# Fitting a helical minibinder to a HEPN domain-containing protein

This site on a HEPN domain-containing protein from Bacillota poses a mixed chemical problem. Its helices expose aromatic and aliphatic side chains, bordered by charges of both signs. A binder has to cover the greasy middle while offering suitable partners to the polar rim.

Target sequence: MNYWLDMGEYDLNTAKAMLDTKRYLYVGFMCHQVIEKMLKGSYVSQKEEVPPYTHNLAYLAELTGLTEEFTEDQRAFIRELRPLNIETRYPENKERIMQALDNEKCLEIYSKTKELSEWIQKRLRS

Starting minibinder, 74 residues: GSGSFSPLLSAFARRLGEEDSDALSNFAEALVAEAKRAGEDERKEILEEVQRVARYMKNPRQRRSVLLAALEAQ

Folding the sequences together gives this model.
């Protein structure tokens, strides 16, 4: 069983709960975690190896060959998620990003995360 | 709600601390930064969340640093 996909689904459910309770910082961070785990799950499914220890979504997408299959909108969303991974940097823009996360923006991020997660999982189930 | 602590937040912090202690530390520091910009009631709530998150930080120096920053933000 693919541990990464299971944890990604758990994180997606957690992101929804945090959105419903207006914890917008947690929503942003959790959505990044969802996609990271889905890409690592794709890596395990394809290569049967432990995925690399990284939080770089674009890199994971490249390693799994998914970048070539993403639409431009999906690639743009991967770039949008990048600054929401707080652990990878302490940028001078972190404060600005957190102030920009409101209900409408977090709902959009959550919805796109759910759609991309489902897209990735569908490819693995064929 | 004000003063509430969510079991989901605890589960999140526990898992993140198990997976990447630096990530949990960075997240806790972001919460402190948010608290510094918040009004008084919201600041208290956020700092309570920092206390809960700190329980799952495995690196004692990171935990001490975050808790000191939280004290200074009060």
């Amino acid at each position: 069983m693919n541990y990464w996909l299971d944890m990604g689904e758990y994180d997606l459910n957690t992101a929804k709960a945090m959105l419903d309770t207006k914890r917008y910082l947690y929503v942003g961070f959790m959505c990044h975690q969802v996609i990271e785990k889905m890409l690592k799950g794709s890596y395990v499914s394809q290569k049967e190896e432990v995925p690399p220890y990284t939080h770089n979504l674009a890199y994971l997408a490249e390693l799994t060959g998914l970048t070539e299959e993403f639409t431009e909108d999906q690639r743009a969303f991967i770039r949008e998620l990048r600054p929401l991974n707080i652990e990878t940097r302490y940028p001078e823009n972190k404060e600005r990003i957190m102030q920009a996360l409101d209900n409408e923006k977090c709902l959009e991020i959550y919805s796109k995360t759910k759609e991309l997660s489902e897209w990735i999982q569908k490819r693995l189930r064929s | 709600g004000s003063g509430s602590f969510s079991p989901l937040l605890s589960a999140f912090a526990r898992r993140l601390g198990e997976e990447d202690s630096d990530a949990l530390s960075n997240f806790a520091e972001a919460l402190v930064a948010e608290a510094k910009r918040a009004g008084e009631d919201e600041r208290k709530e956020i700092l309570e969340e920092v206390q809960r998150v700190a329980r799952y930080m495995k690196n004692p120096r990171q935990r001490r640093s975050v808790l000191l920053a939280a004290l200074e933000a009060q």

Every structure and outcome here comes from a computational prediction, and nothing has been measured in a lab.

In the starting model, binder L9, F12 and L16 on helix 1 and F27 and L31 on helix 2 cover the patch formed by target L25, Y26, F29 and M30. Salt bridges surround it. Each step is made from the parent, meaning the best design so far, and compared with it.

## Step 1: L9Y/F12Q/R15F/F27Y

Binder L9, F12 and F27 all lie on the hydrophobic patch, while R15 rests on target M7 and Y10 and pairs with target D11. Predicted affinity is lower, and the starting design stays. The variant has no reliable pose, but adding polarity to the middle while removing a rim charge probably suits neither region.

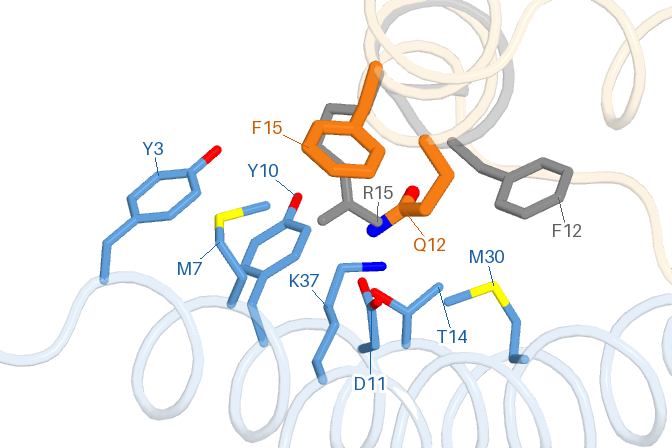
F12Q/R15F laid onto the parent's pose, with old side chains gray, new ones orange and target residues, including Y10, D11 and M30, blue. Throughout, dashed lines are the polar contacts of just the one model drawn; some don't hold up in repeat predictions, and the text doesn't count them.

## Step 2: N26D/E34Q

On binder helix 2, N26 touches target I86 and E87 and hydrogen-bonds to the latter's backbone, while E34 grazes target L25. The pair comes out ahead in the prediction and is carried forward. Binder D26 keeps the packing without the hydrogen bond, Q34 still grazes target L25, and binder F5 gains target T21. These contacts do not clearly explain the gain.

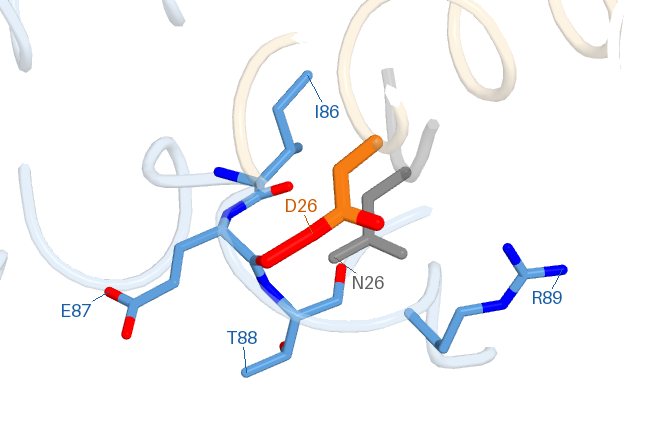
N26D beside target I86, E87, T88 and R89.

## Step 3: F5L/F12K/R15G/A33L

Binder F5 touches target M18, T21 and R23, F12 covers target F29 and M30, and R15 pairs with target D11. Binder A33 has no steady partner. The variant scores far below the parent and is dropped. It cannot be placed reliably. Likely liabilities are a lysine charge on the hydrophobic patch and a glycine that removes a salt bridge and loosens helix 1.

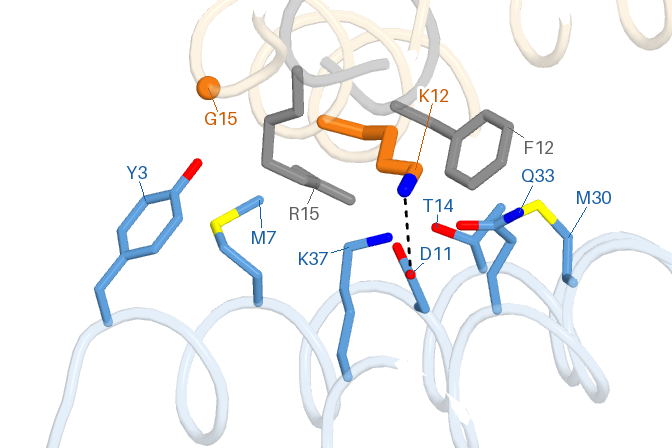
F12K/R15G near target M7, D11, M30 and Q33.

## Step 4: R15A/L16V

Besides its salt bridge, binder R15 lies along target M7 and Y10, and neighbouring L16 meets target F29. Predicted affinity is much lower, so the parent stays. No dependable pose emerges. Both replacements probably fall short of their partners, and valine is also a poorer helix former than leucine.

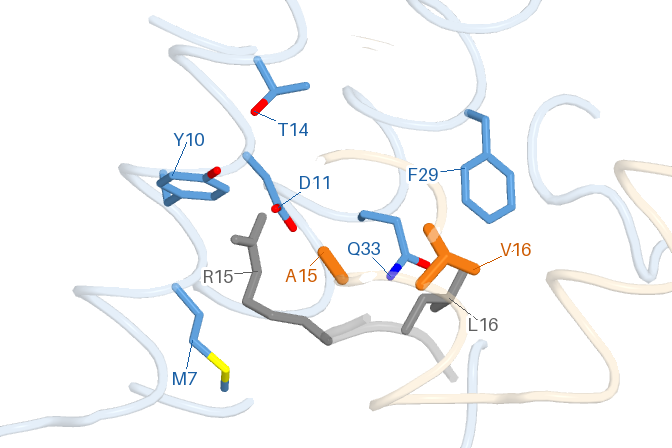
R15A/L16V with target M7, Y10, D11 and F29.

## Step 5: L8F

On binder helix 1, L8 only brushes target T14 and A17. Phenylalanine comes out behind in the prediction and is not kept. The pose is uncertain, but a rigid ring may be too bulky this close to the target helix. Light contact need not mean spare room.

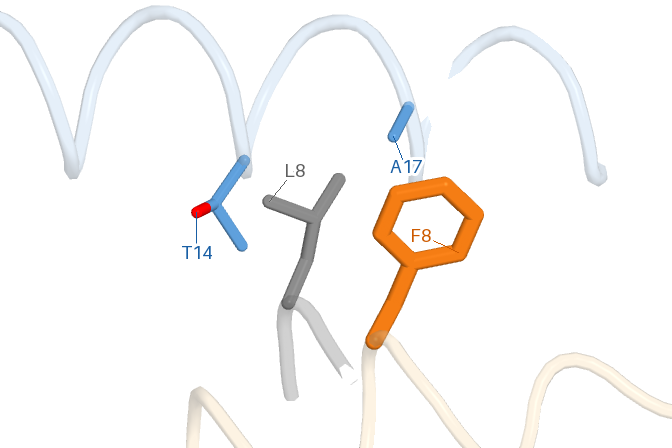
L8F opposite target T14 and A17.

## Step 6: L8T/D26I

Binder L8 skims target T14 and A17, while D26 sits against the target loop at I86 and E87. This pair scores far below the parent and is discarded. With no trustworthy pose, the cause could be threonine's weak helix preference, the loss of a polar residue beside the loop, or both.

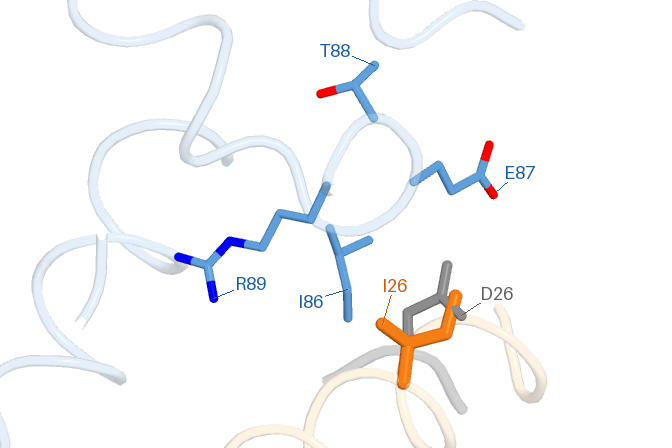
D26I next to target I86, E87, T88 and R89.

## Step 7: A23L

Binder A23, on helix 2, hardly reaches target F29. With leucine, predicted affinity is higher, and this becomes the parent. Binder L23 packs against target F29, H55 and E87, although F5 loses target T21. The longer side chain probably fills a gap between the hydrophobic patch and the nearby loops.

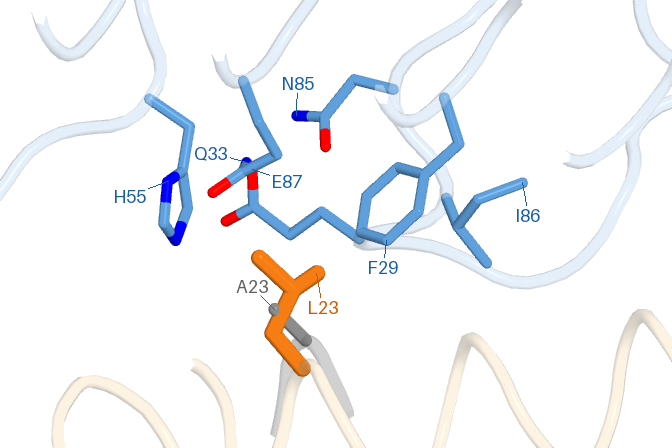
A23L among target F29, H55, I86 and E87.

## Step 8: F12W/D20T/L23E/D26P

Binder F12 and L23 share target F29, loop residue D20 hydrogen-bonds to target Y53 and H55, and D26 touches target I86. The set comes out far behind in the prediction and is dropped. No pose is convincing. Suspects include a proline within helix 2, a charge beside target F29, an oversized ring and disrupted hydrogen bonds.

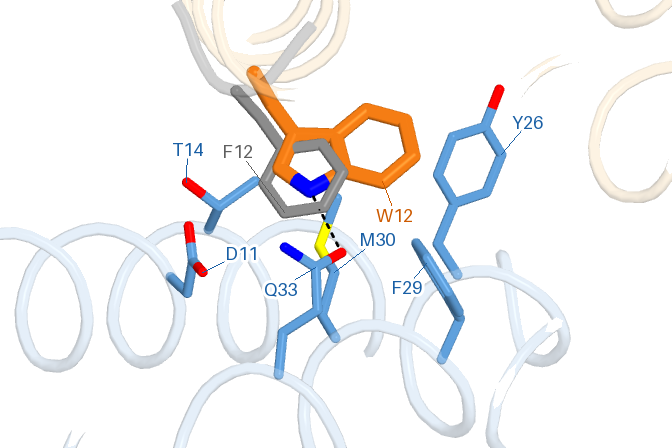
F12W with target Y26, F29, M30 and Q33.

## Step 9: F12V/E49F

Binder F12 contacts target D11, F29, M30 and Q33. On helix 3, E49 forms a salt bridge with target R23 and a hydrogen bond with target Y26. Predicted affinity is far lower, leaving the parent in place. The variant lacks a reliable pose, but valine presumably underfills the centre, and phenylalanine can make neither of glutamate's polar bonds.

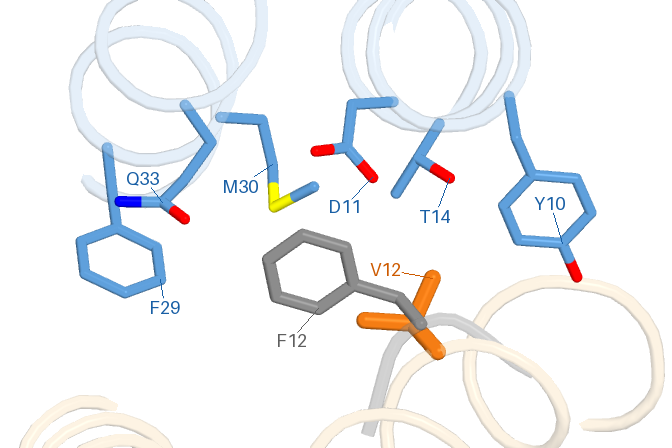
F12V facing target D11, F29, M30 and Q33.

## Step 10: F5L/L9F/R15H/E49W

Binder F5 rests on target M18 and R23, and L9 on target Y26. Binder R15 and E49 pair with target D11 and R23, respectively. The combination scores far below the parent and is set aside. Its placement is unresolved. Losing salt bridges on both sides of the patch is a plausible cause, as is crowding at binder position 9.

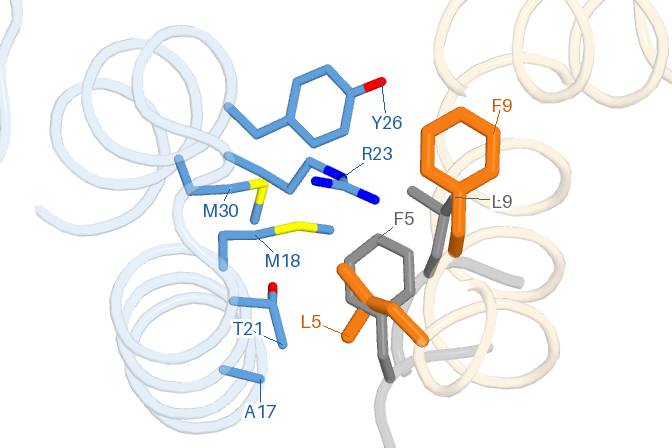
F5L/L9F near target M18, T21, R23 and Y26.

## Step 11: L8I/L23A/Q34E/L67A

Binder L8 grazes target N13, T14 and A17, L23 meets target F29, H55 and E87, and Q34 touches target L25. Binder L67, on helix 4, has no steady target contact. The variant comes out far behind in the prediction and is not kept.

Binder I8 packs against target A17 and E34 retains target L25, but A23 scarcely reaches target F29. Undoing step 7 probably contributes, and L67A may weaken the binder's own fold.

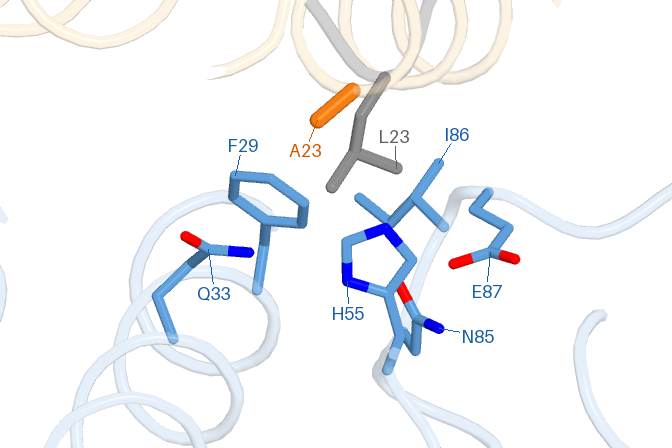
L23A beside target F29, H55 and E87.

## Step 12: L8I/A11D

Binder L8 makes only glancing contact around target A17, and binder A11 has no steady partner. Predicted affinity is higher, and both substitutions join the parent.

Binder I8 settles on target A17, and the new aspartate hydrogen-bonds to target Y10 and packs against it. Nearby contacts shift, with binder F12 trading target D11 and Q33 for Y26. The added hydrogen bond is an appealing explanation, though neither substitution is tested alone.

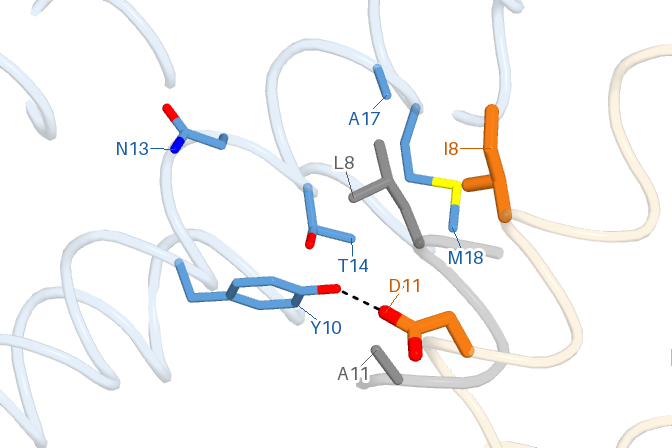
L8I/A11D along target Y10, N13, T14 and A17.

## Step 13: D11P/E19K

Binder D11 bonds to target Y10, while E19 pairs with target K37 but also lies near the like charge of target D11. This variant scores far below the parent and is discarded. No reliable pose remains. Proline probably distorts helix 1 and forfeits the hydrogen bond, while lysine would repel target K37.

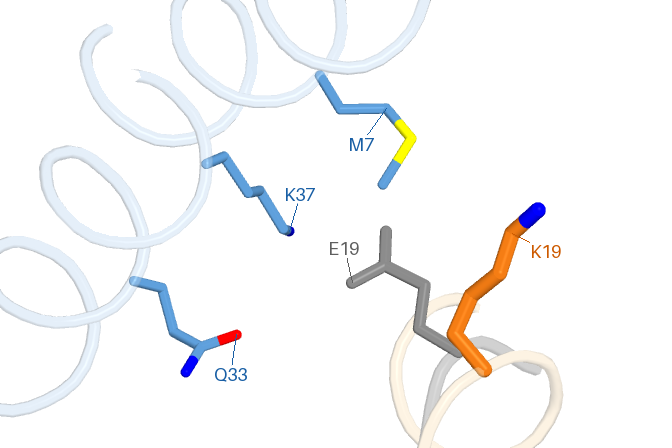
E19K laid onto the parent's pose, with target M7, Q33 and K37.

## Step 14: F5L/I8V

Binder F5 lies on target M18 and R23, and I8 on target A17. Predicted affinity is about unchanged, so the parent stays. Binder L5 touches target T21 and R23, while V8 makes only faint contacts. This edge seems to tolerate smaller hydrophobic residues, suggesting that F5L is not the main problem in steps 3 and 10.

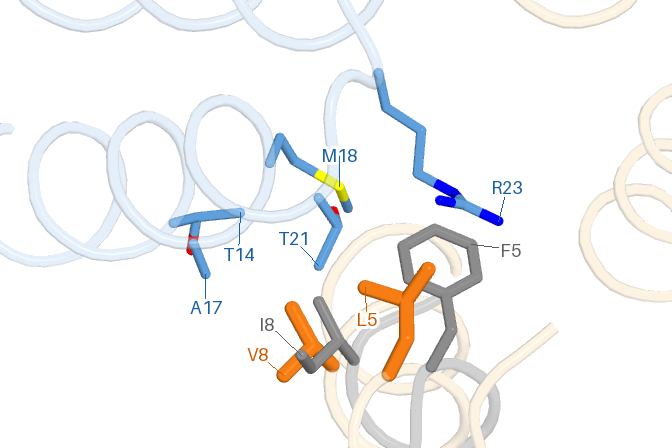
F5L/I8V with target A17, M18, T21 and R23.

## Step 15: G1S/G17A/A38S/E72R

Binder G1 and A38 sit in loops, G17 in helix 1 and E72 in helix 4, all without steady target contacts. The set comes out ahead in the prediction and is carried forward. Only S1 reaches the target, brushing its T21 and R23, so direct contacts explain little. Alanine may steady helix 1 better than glycine, but its effect is not isolated.

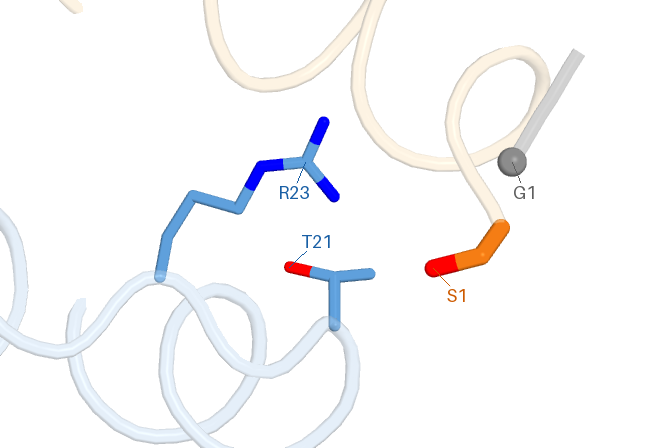
G1S near target T21 and R23.

## Step 16: R37L

Binder R37, on helix 2, leans on target Q99. Leucine scores about level with the parent and is not adopted. It touches target E95 instead, and binder Q34 gains target M98, while binder A30, L31 and E49 lose some packing. The gains and losses may simply cancel.

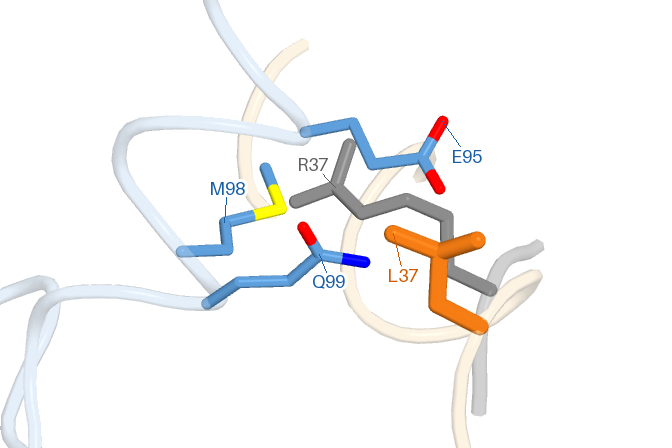
R37L beside target E95, M98 and Q99.

## Step 17: L9Q/D11E

Binder L9 rests against target Y26, and binder D11 hydrogen-bonds to target Y10. Predicted affinity is much lower, and the parent stands.

Binder Q9 touches target M18 and hydrogen-bonds to target Y26, and E11 keeps the bond to target Y10. However, binder F5 loses target R23 and Y26. Burying an amide may cost more than its hydrogen bond repays, though the longer, more flexible glutamate could share the blame.

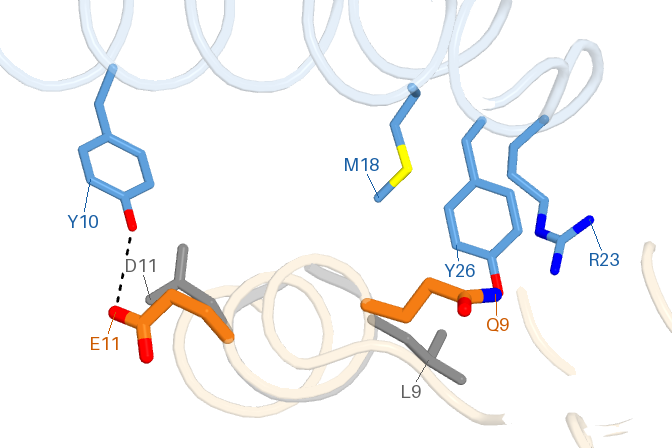
L9Q/D11E with target Y10, M18, R23 and Y26.

## The resulting design

The best design is that of step 15, which carries G1S/L8I/A11D/G17A/A23L/N26D/E34Q/A38S/E72R. It scores far above the start and has a confidently predicted interface.

Final sequence: SSGSFSPILSDFARRLAEEDSDLLSDFAEALVAQAKRSGEDERKEILEEVQRVARYMKNPRQRRSVLLAALRAQ

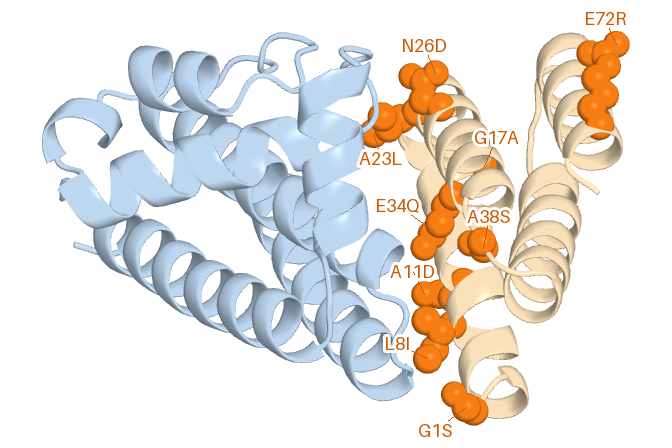
The final complex, with the target pale blue, the binder pale orange and side chains that differ from the start as orange spheres.

## What this target wants from a binder

The predictions favor a hydrophobic centre, with binder L9, F12, L16, L23, F27 and L31 covering target L25, Y26, F29 and M30. The cleanest evidence concerns size: leucine beats alanine at binder position 23, and beats phenylalanine at position 8, where isoleucine also fits. Binder positions 5 and 37 appear more forgiving.

At the rim, they favor matched polar partners. Binder R15 pairs with target D11, E19 with target K37, and E45 and E49 with target R23. Binder D11 hydrogen-bonds to target Y10, and D20 to target Y53 and H55.

The changes to avoid are polar residues in the centre, replacements for binder F12, lost or reversed rim charges, and proline or glycine in the contact helices. These warnings come from combined substitutions, so the predictions support the pattern more firmly than any single position.